# Shaping a minibinder against replication protein A

The starting design is a helical minibinder of 71 residues that rests its first two helices on the replication protein A 70 kDa DNA-binding subunit of Striga asiatica, possibly a single domain of it.

Target sequence: MARFFGTLADVNRATQPFLTLRVVCILESNFELQSNNNIQILFHDEHGSRINAIIRSPSVGLYQDVFKLGKVYVIHNYNVEFNNQRINTTGNRWMLVLNSRTKIYSRAMETFHQH

Starting binder: SKEKKYLKNAKLAVELFKDVLKQGKVDDILDDLREYKAEFKSEGKDFKKAAKYYLGKLDRLEKAYEKAKNQ

The two are predicted to dock like this:
Amino acid sequence: MARFFGTLADVNRATQPFLTLRVVCILESNFELQSNNNIQILFHDEHGSRINAIIRSPSVGLYQDVFKLGKVYVIHNYNVEFNNQRINTTGNRWMLVLNSRTKIYSRAMETFHQH
Amino acid sequence: SKEKKYLKNAKLAVELFKDVLKQGKVDDILDDLREYKAEFKSEGKDFKKAAKYYLGKLDRLEKAYEKAKNQ
Repeated sequence: MARFFGTLADVNRATQPFLTLRVVCILESNFELQSNNNIQILFHDEHGSRINAIIRSPSVGLYQDVFKLGKVYVIHNYNVEFNNQRINTTGNRWMLVLNSRTKIYSRAMETFHQH
Repeated sequence: SKEKKYLKNAKLAVELFKDVLKQGKVDDILDDLREYKAEFKSEGKDFKKAAKYYLGKLDRLEKAYEKAKNQ
């Protein structure tokens, strides 16, 4: 069975398929006194499930202007961690961690209209 | 149906690989295309003409990727 592509329901530490995700929100942390900047992105899939993604230093610079609000991307070669954030509005136990090995490809927005 | 989900996955893969080719990012994903094609060929032996159709598309995409990489 070809399992390259999946949805957020398939994601865990053992199973990390290519994900087709829409950007809902982008939050950039900017601490002028410390160099611990990160980028957090809220995604949803075609079924409406949500997940947070984080980009930590030193990878932040690789992702400047990569993601745009409302745009759809295919994401591959990410890591998965427990979502241990104090406030978890996604309801997803997992969080994506994007790094220098992660591959990101733009897709047409109508991708979510043809399910 | 396992076959229907399998072929939907192939359609999504072909669409992605076509889009990436148009973006010129062939070096980023060529190994993934080859791996997907090999997996699809192996599992597709149990499927009918529709699986052969998508295998043909993947073969043509791989050749187009290799051509674009060498230019």

On binder helix 1, Asn9 hydrogen-bonds to the backbone of target Phe5, while Leu16 lies against target Phe5, Phe18, Val74 and Tyr105. The binder's Glu15 and Asp19 form salt bridges with target Arg107, and its Gln23 bonds to the backbone of target Ser106. Helix 2 runs from target Tyr105, past Phe18 and His76, to the target's N-terminus.

Every structure and every effect on binding described here comes from computation, not experiment. Each trial alters the binder and is compared with the reference, the best design so far.

## Around the target's Phe5 and Tyr105

Trial 1, N9Q+Y36F, is predicted to stabilize the complex and becomes the reference. On helix 1, the longer Gln9 keeps the bond to the backbone of target Phe5 and also reaches target Met1. On helix 2, Phe36 stays on target Phe4 and likewise picks up Met1, although contacts with target Ala2 are lost elsewhere. A ring without a hydroxyl may suit this oily patch, but either change could be responsible.

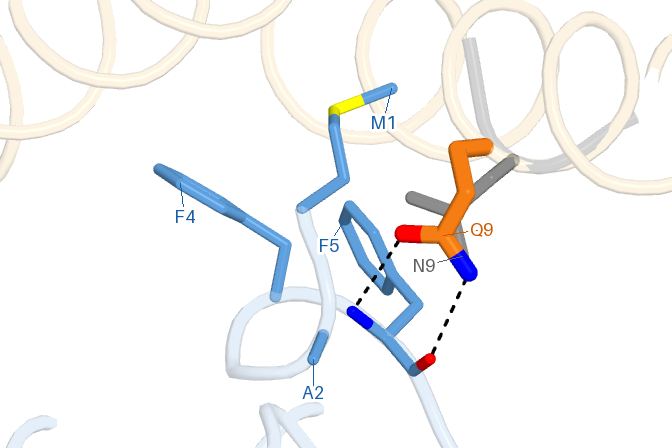
N9Q beside target Met1, Ala2, Phe4 and Phe5, with the old side chain gray, the new one orange and the target's residues blue. Dashes in these pictures mark polar contacts in a single prediction; some don't hold up in repeat predictions, and the text doesn't count them.

Trial 2, Q9E+L16F+F36Y+E43I, ranks far lower. Glu9 loses the backbone bond and only grazes the target, and Tyr36 lets go of target Met1. Ile43 still touches Met1 but cannot hydrogen-bond to its backbone as Glu43 does. Phe16 keeps the leucine's partners and adds target Arg107, yet the binder's Lys8 and Glu15 lose their salt bridges. The lost polar contacts probably outweigh any added packing.

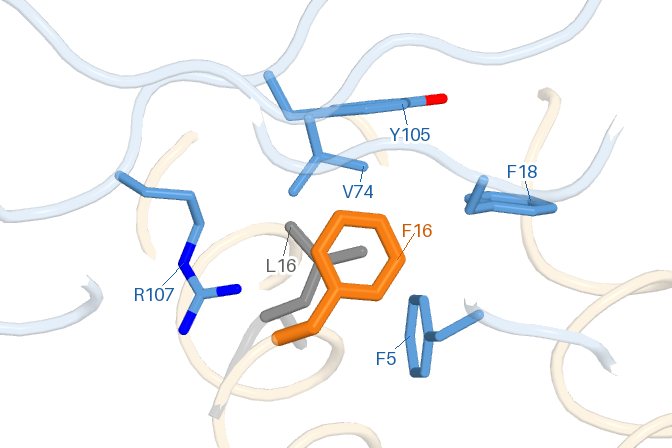
L16F among target Phe5, Phe18, Val74, Tyr105 and Arg107.

With L12M+V20F, trial 3 is less likely to bind, by the model. Both changes lie on helix 1. Met12 touches target Phe5 as leucine does, and Phe20 extends from target Tyr105 to Val74. Binder Leu16, however, loses target Val74 and Phe18, suggesting that the larger ring displaces a well-placed neighbor.

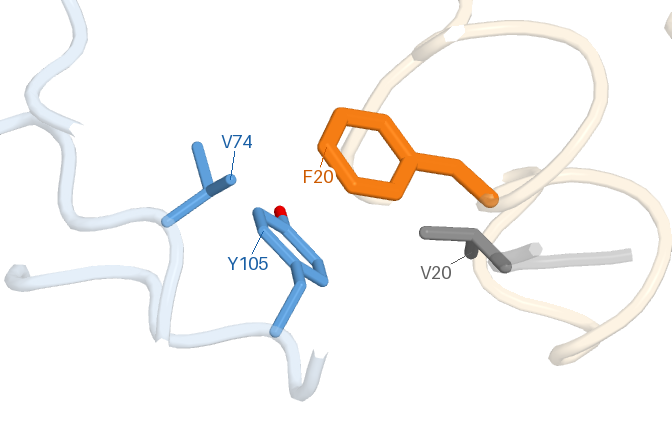
V20F next to target Val74 and Tyr105.

Trial 4 combines E15Q+D28S+D32E+F40D and is predicted to destabilize the complex severely. No reliable pose emerges, so only the old contacts offer clues. Glu15 pairs with target Arg107, the loop residue Asp28 holds target Tyr105, and helix 2 puts Asp32 on target Phe18 and Phe40 on target Met1. Removing a salt bridge and placing a charge beside methionine could both be costly.

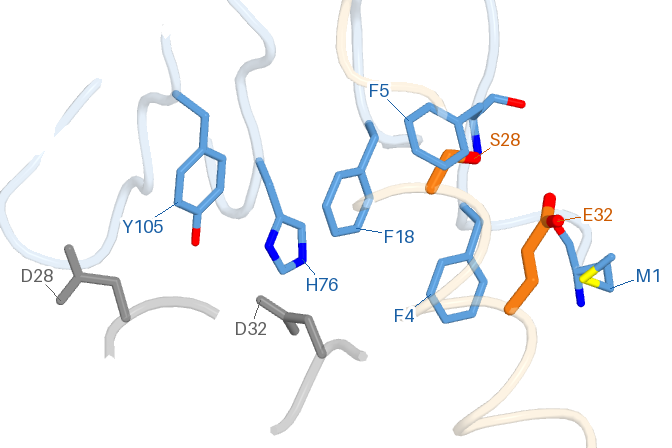
D32E and D28S, laid onto the reference pose, with target Met1, Phe4, Phe5, Phe18, His76 and Tyr105.

Q9H+F36Y+E39D+E43D ranks lower in trial 5. His9 fails to reproduce the glutamine's backbone bond, and Tyr36 again keeps target Phe4 but loses Met1. The shorter Asp39 gives up a faint contact, while Asp43 drops the bond to the backbone of target Met1. These side chains may lack the reach or geometry to hold the target's N-terminus.

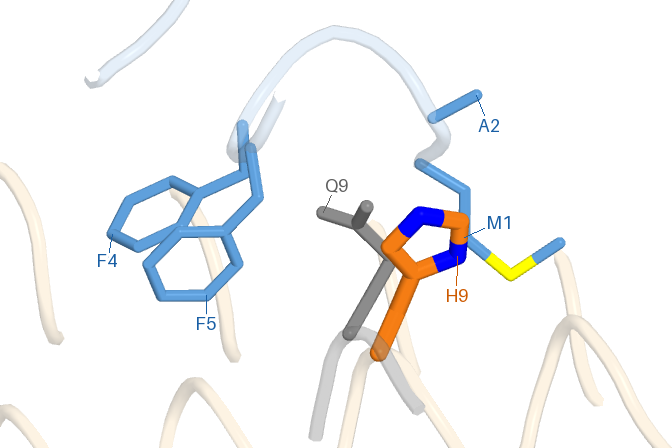
Q9H near target Met1, Ala2, Phe4 and Phe5.

The model also finds trial 6, L12E+F36Y+S42K+Y65F, less likely to bind. Glu12 trades packing on target Phe5 for a place near the like-charged target Glu46, and binder Gln9 loses its hold on Phe5. Tyr36 touches target Phe4 and Phe5, while positions 42 and 65 stay off the interface. Repulsion at position 12 is a plausible cause, though it is not tested alone.

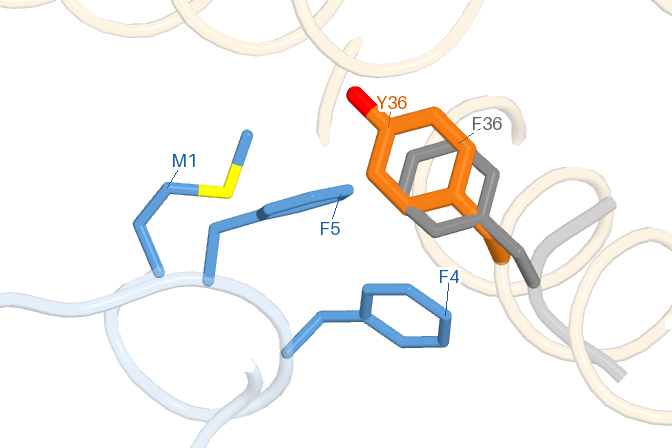
F36Y with target Met1, Phe4 and Phe5.

## Gln23 and the face of binder helix 2

Trial 7, Q23L+E35V, ranks far below the reference. Leu23, on helix 1, touches target Ser106 but has no amide to bond with its backbone. Val35 hardly reaches target Phe4, which the longer glutamate lies against. Hydrophobic replacements seem to offer little when they sacrifice a hydrogen bond or fall short of their partner.

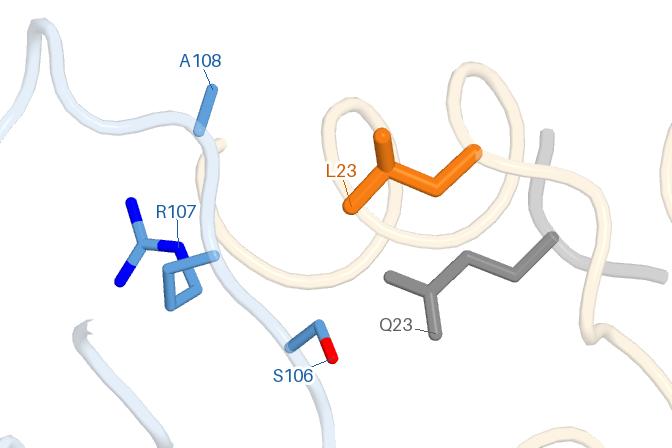
Q23L beside target Ser106, Arg107 and Ala108.

In trial 8, K2E+L12I+E35R+E39H is predicted to stabilize the complex, and all four changes are carried forward. His39 rests on target Met1 and Phe4, which glutamate only brushes. Arg35 maintains the contact with target Phe4, Ile12 stays on target Phe5, and position 2 remains away from the target. Binder Phe36 shifts from target Met1 to Phe5, while Gln9 loses Met1 and Leu16 loses target Phe18. Better packing around the target's adjacent phenylalanines may explain the gain.

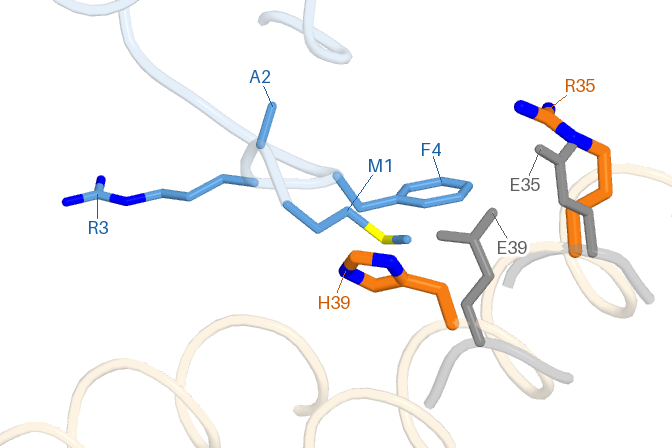
E39H and E35R along target Met1, Ala2, Arg3 and Phe4.

K18E+I29V, trial 9, ranks higher and becomes the new reference. Position 18 makes no lasting target contact with either side chain. Val29 packs against target Tyr105 as isoleucine does, but with one carbon fewer. Nearby, binder Asp28 stops packing on that ring, while Asp32 gains a hydrogen bond to it and a salt bridge with target Lys103. Binder Leu16 also reaches target Arg107. The smaller valine may let helix 2 settle differently, although the charge reversal could contribute too.

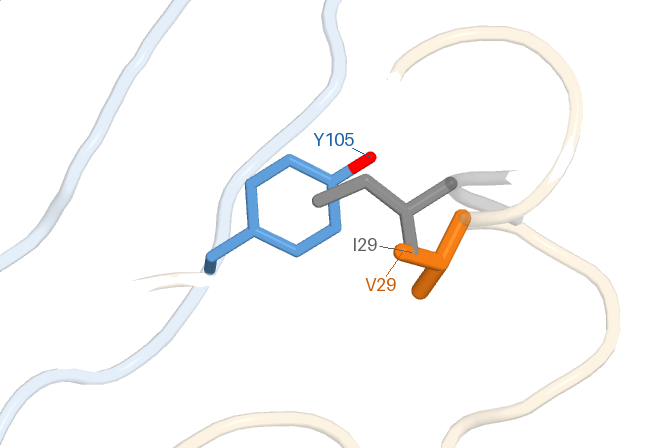
I29V against target Tyr105.

## Binder helix 1 beside the target's Arg107

Trial 10, E15S+D59N, ranks about level with the reference, which stays in place. Glu15 by now only skims target Arg107, whereas Ser15 hydrogen-bonds to it. Position 59, on helix 3, is off the interface. Binder Asp32 loses its salt bridge with target Lys103, perhaps offsetting the new bonding.

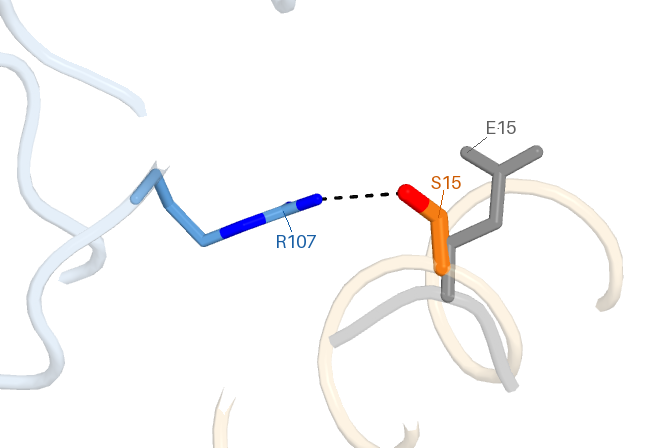
E15S beside target Arg107.

For trial 11, E3Y+E15S, the prediction is a less stable complex. Ser15 again bonds to target Arg107, and binder Asp32 again loses target Lys103. Position 3 has no steady target contact before or after, so the contacts do not explain why this pair fares worse than the previous one.

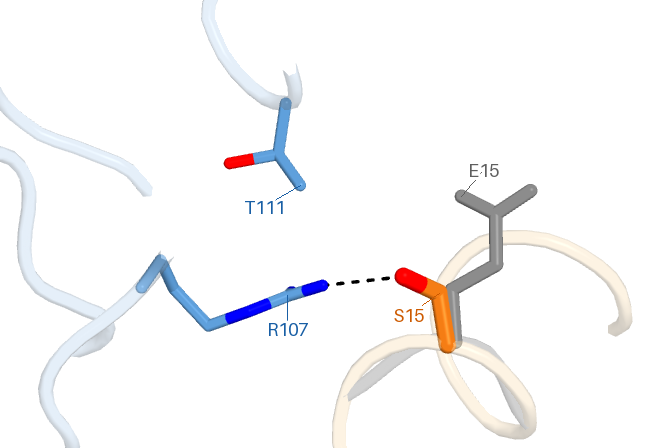
E15S with target Arg107 and Thr111.

Trial 12, Q9R+L16V+D19N+F36M, is far less likely to bind, by the model, and has no dependable pose. In the reference, Gln9 bonds to the backbone of target Phe4 and Phe5, and Phe36 covers their rings. Leu16 spans target Phe5, Val74, Tyr105 and Arg107, while Asp19 pairs with Arg107. Shortening the leucine and neutralizing the aspartate could each weaken a central contact, but the four changes cannot be separated.

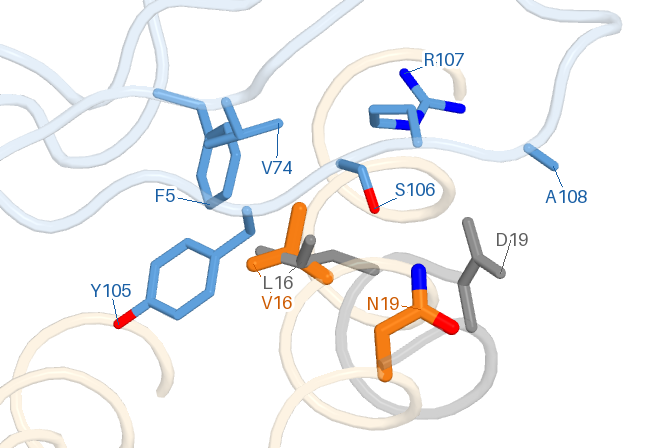
L16V and D19N with target Phe5, Val74, Tyr105, Ser106, Arg107 and Ala108.

## Binder positions 15 and 35

E15S+R35E leaves predicted stability essentially unchanged in trial 13 and is not kept. Ser15 bonds to target Arg107. Arg35 in this reference only lightly touches target Phe4, Phe18 and His76, while Glu35 packs on Phe4. This suggests that the sign of the charge at position 35 matters little.

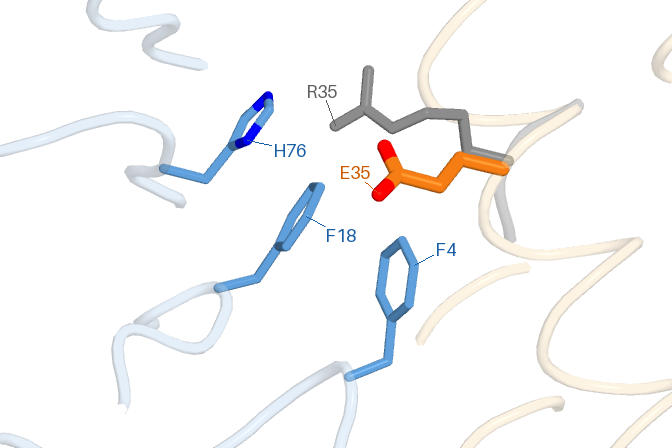
R35E near target Phe4, Phe18 and His76.

Trial 14, E15S+D46K, roughly ties with the reference and is also set aside. Loop position 46 has no steady target contact with either charge. Ser15 forms its bond to target Arg107 once more, showing that an added hydrogen bond need not bring a higher rank.

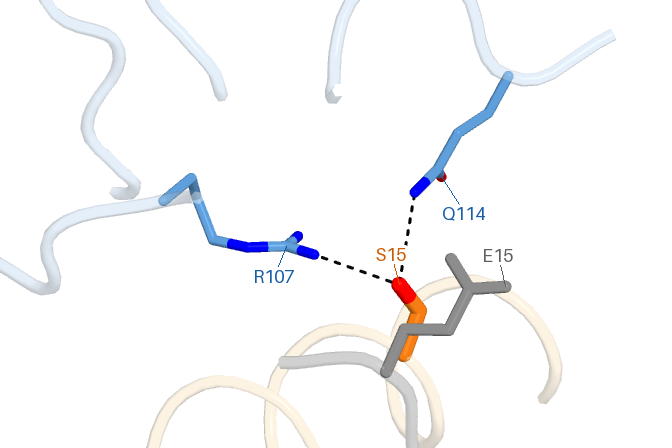
E15S with target Arg107 and Gln114.

Trial 15, Q9F+E15R+R35Y+H39Y, is predicted to destabilize the complex greatly. Without a trustworthy pose, any explanation is tentative. Phe9 lacks the amide that bonds to the target's backbone, and Arg15 would bring positive charge near target Arg107. Tyrosines at positions 35 and 39 might crowd target Phe4.

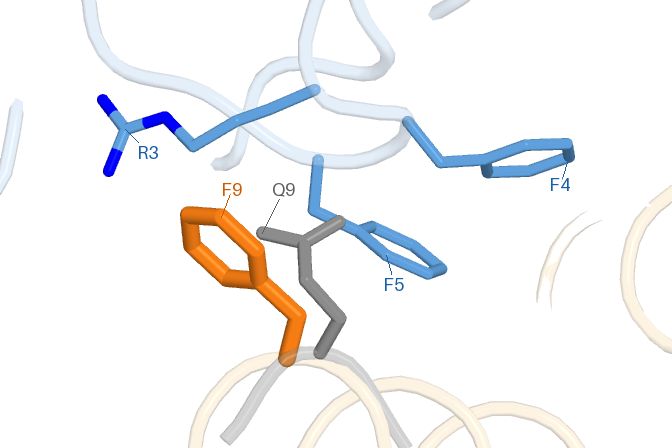
Q9F, laid onto the reference pose, with target Arg3, Phe4 and Phe5.

Q23H+R35H ranks lower in trial 16. His35 packs against target Phe4 more than arginine does, but His23 loses the bond to target Ser106 and finds no stable replacement. As with Leu23, losing that backbone bond is the likelier cause, though position 35 changes in both trials.

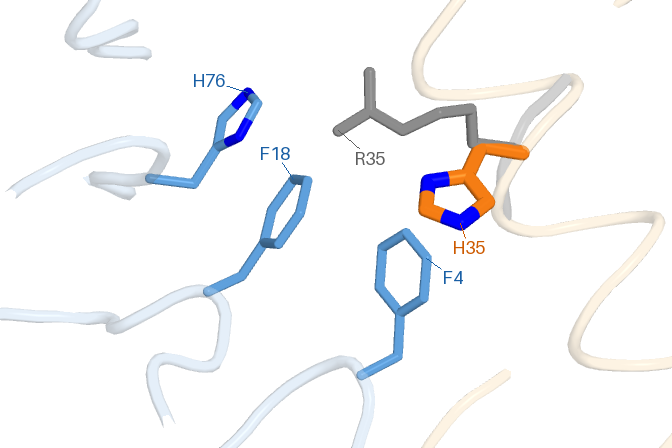
R35H near target Phe4, Phe18 and His76.

## The whole interface

The best design is the one from trial 9, carrying K2E+N9Q+L12I+K18E+I29V+E35R+Y36F+E39H. It ranks far higher than the start, and its interface is predicted with confidence.

Final binder: SEEKKYLKQAKIAVELFEDVLKQGKVDDVLDDLRRFKAHFKSEGKDFKKAAKYYLGKLDRLEKAYEKAKNQ

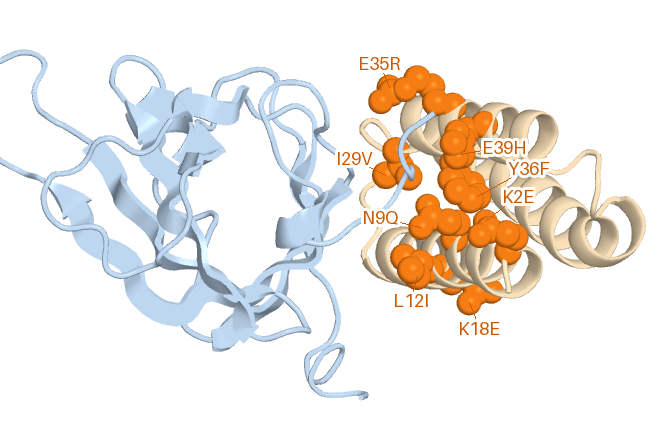
The whole final complex, with the target pale blue, the binder pale orange and the side chains that differ from the start as orange spheres.

The predictions favor a hydrophobic center on the binder. Ile12, Ala13 and Leu16 cover target Phe5, Phe36 and His39 meet target Phe4, and Leu16, Val20 and Val29 gather around target Tyr105. Around that center they favor well-placed polar groups: glutamines at binder positions 9 and 23 to bond with the target's backbone, Asp19 opposite target Arg107, and Asp32 between target His76, Lys103 and Tyr105. Binder position 15 tolerates glutamate or serine, and position 35 glutamate or arginine.

The predictions disfavor designs that replace either glutamine, put an acid at position 12, add aromatic bulk at 16 or 20, or return tyrosine to 36. Since every trial combines changes, these preferences are inferences about the individual positions.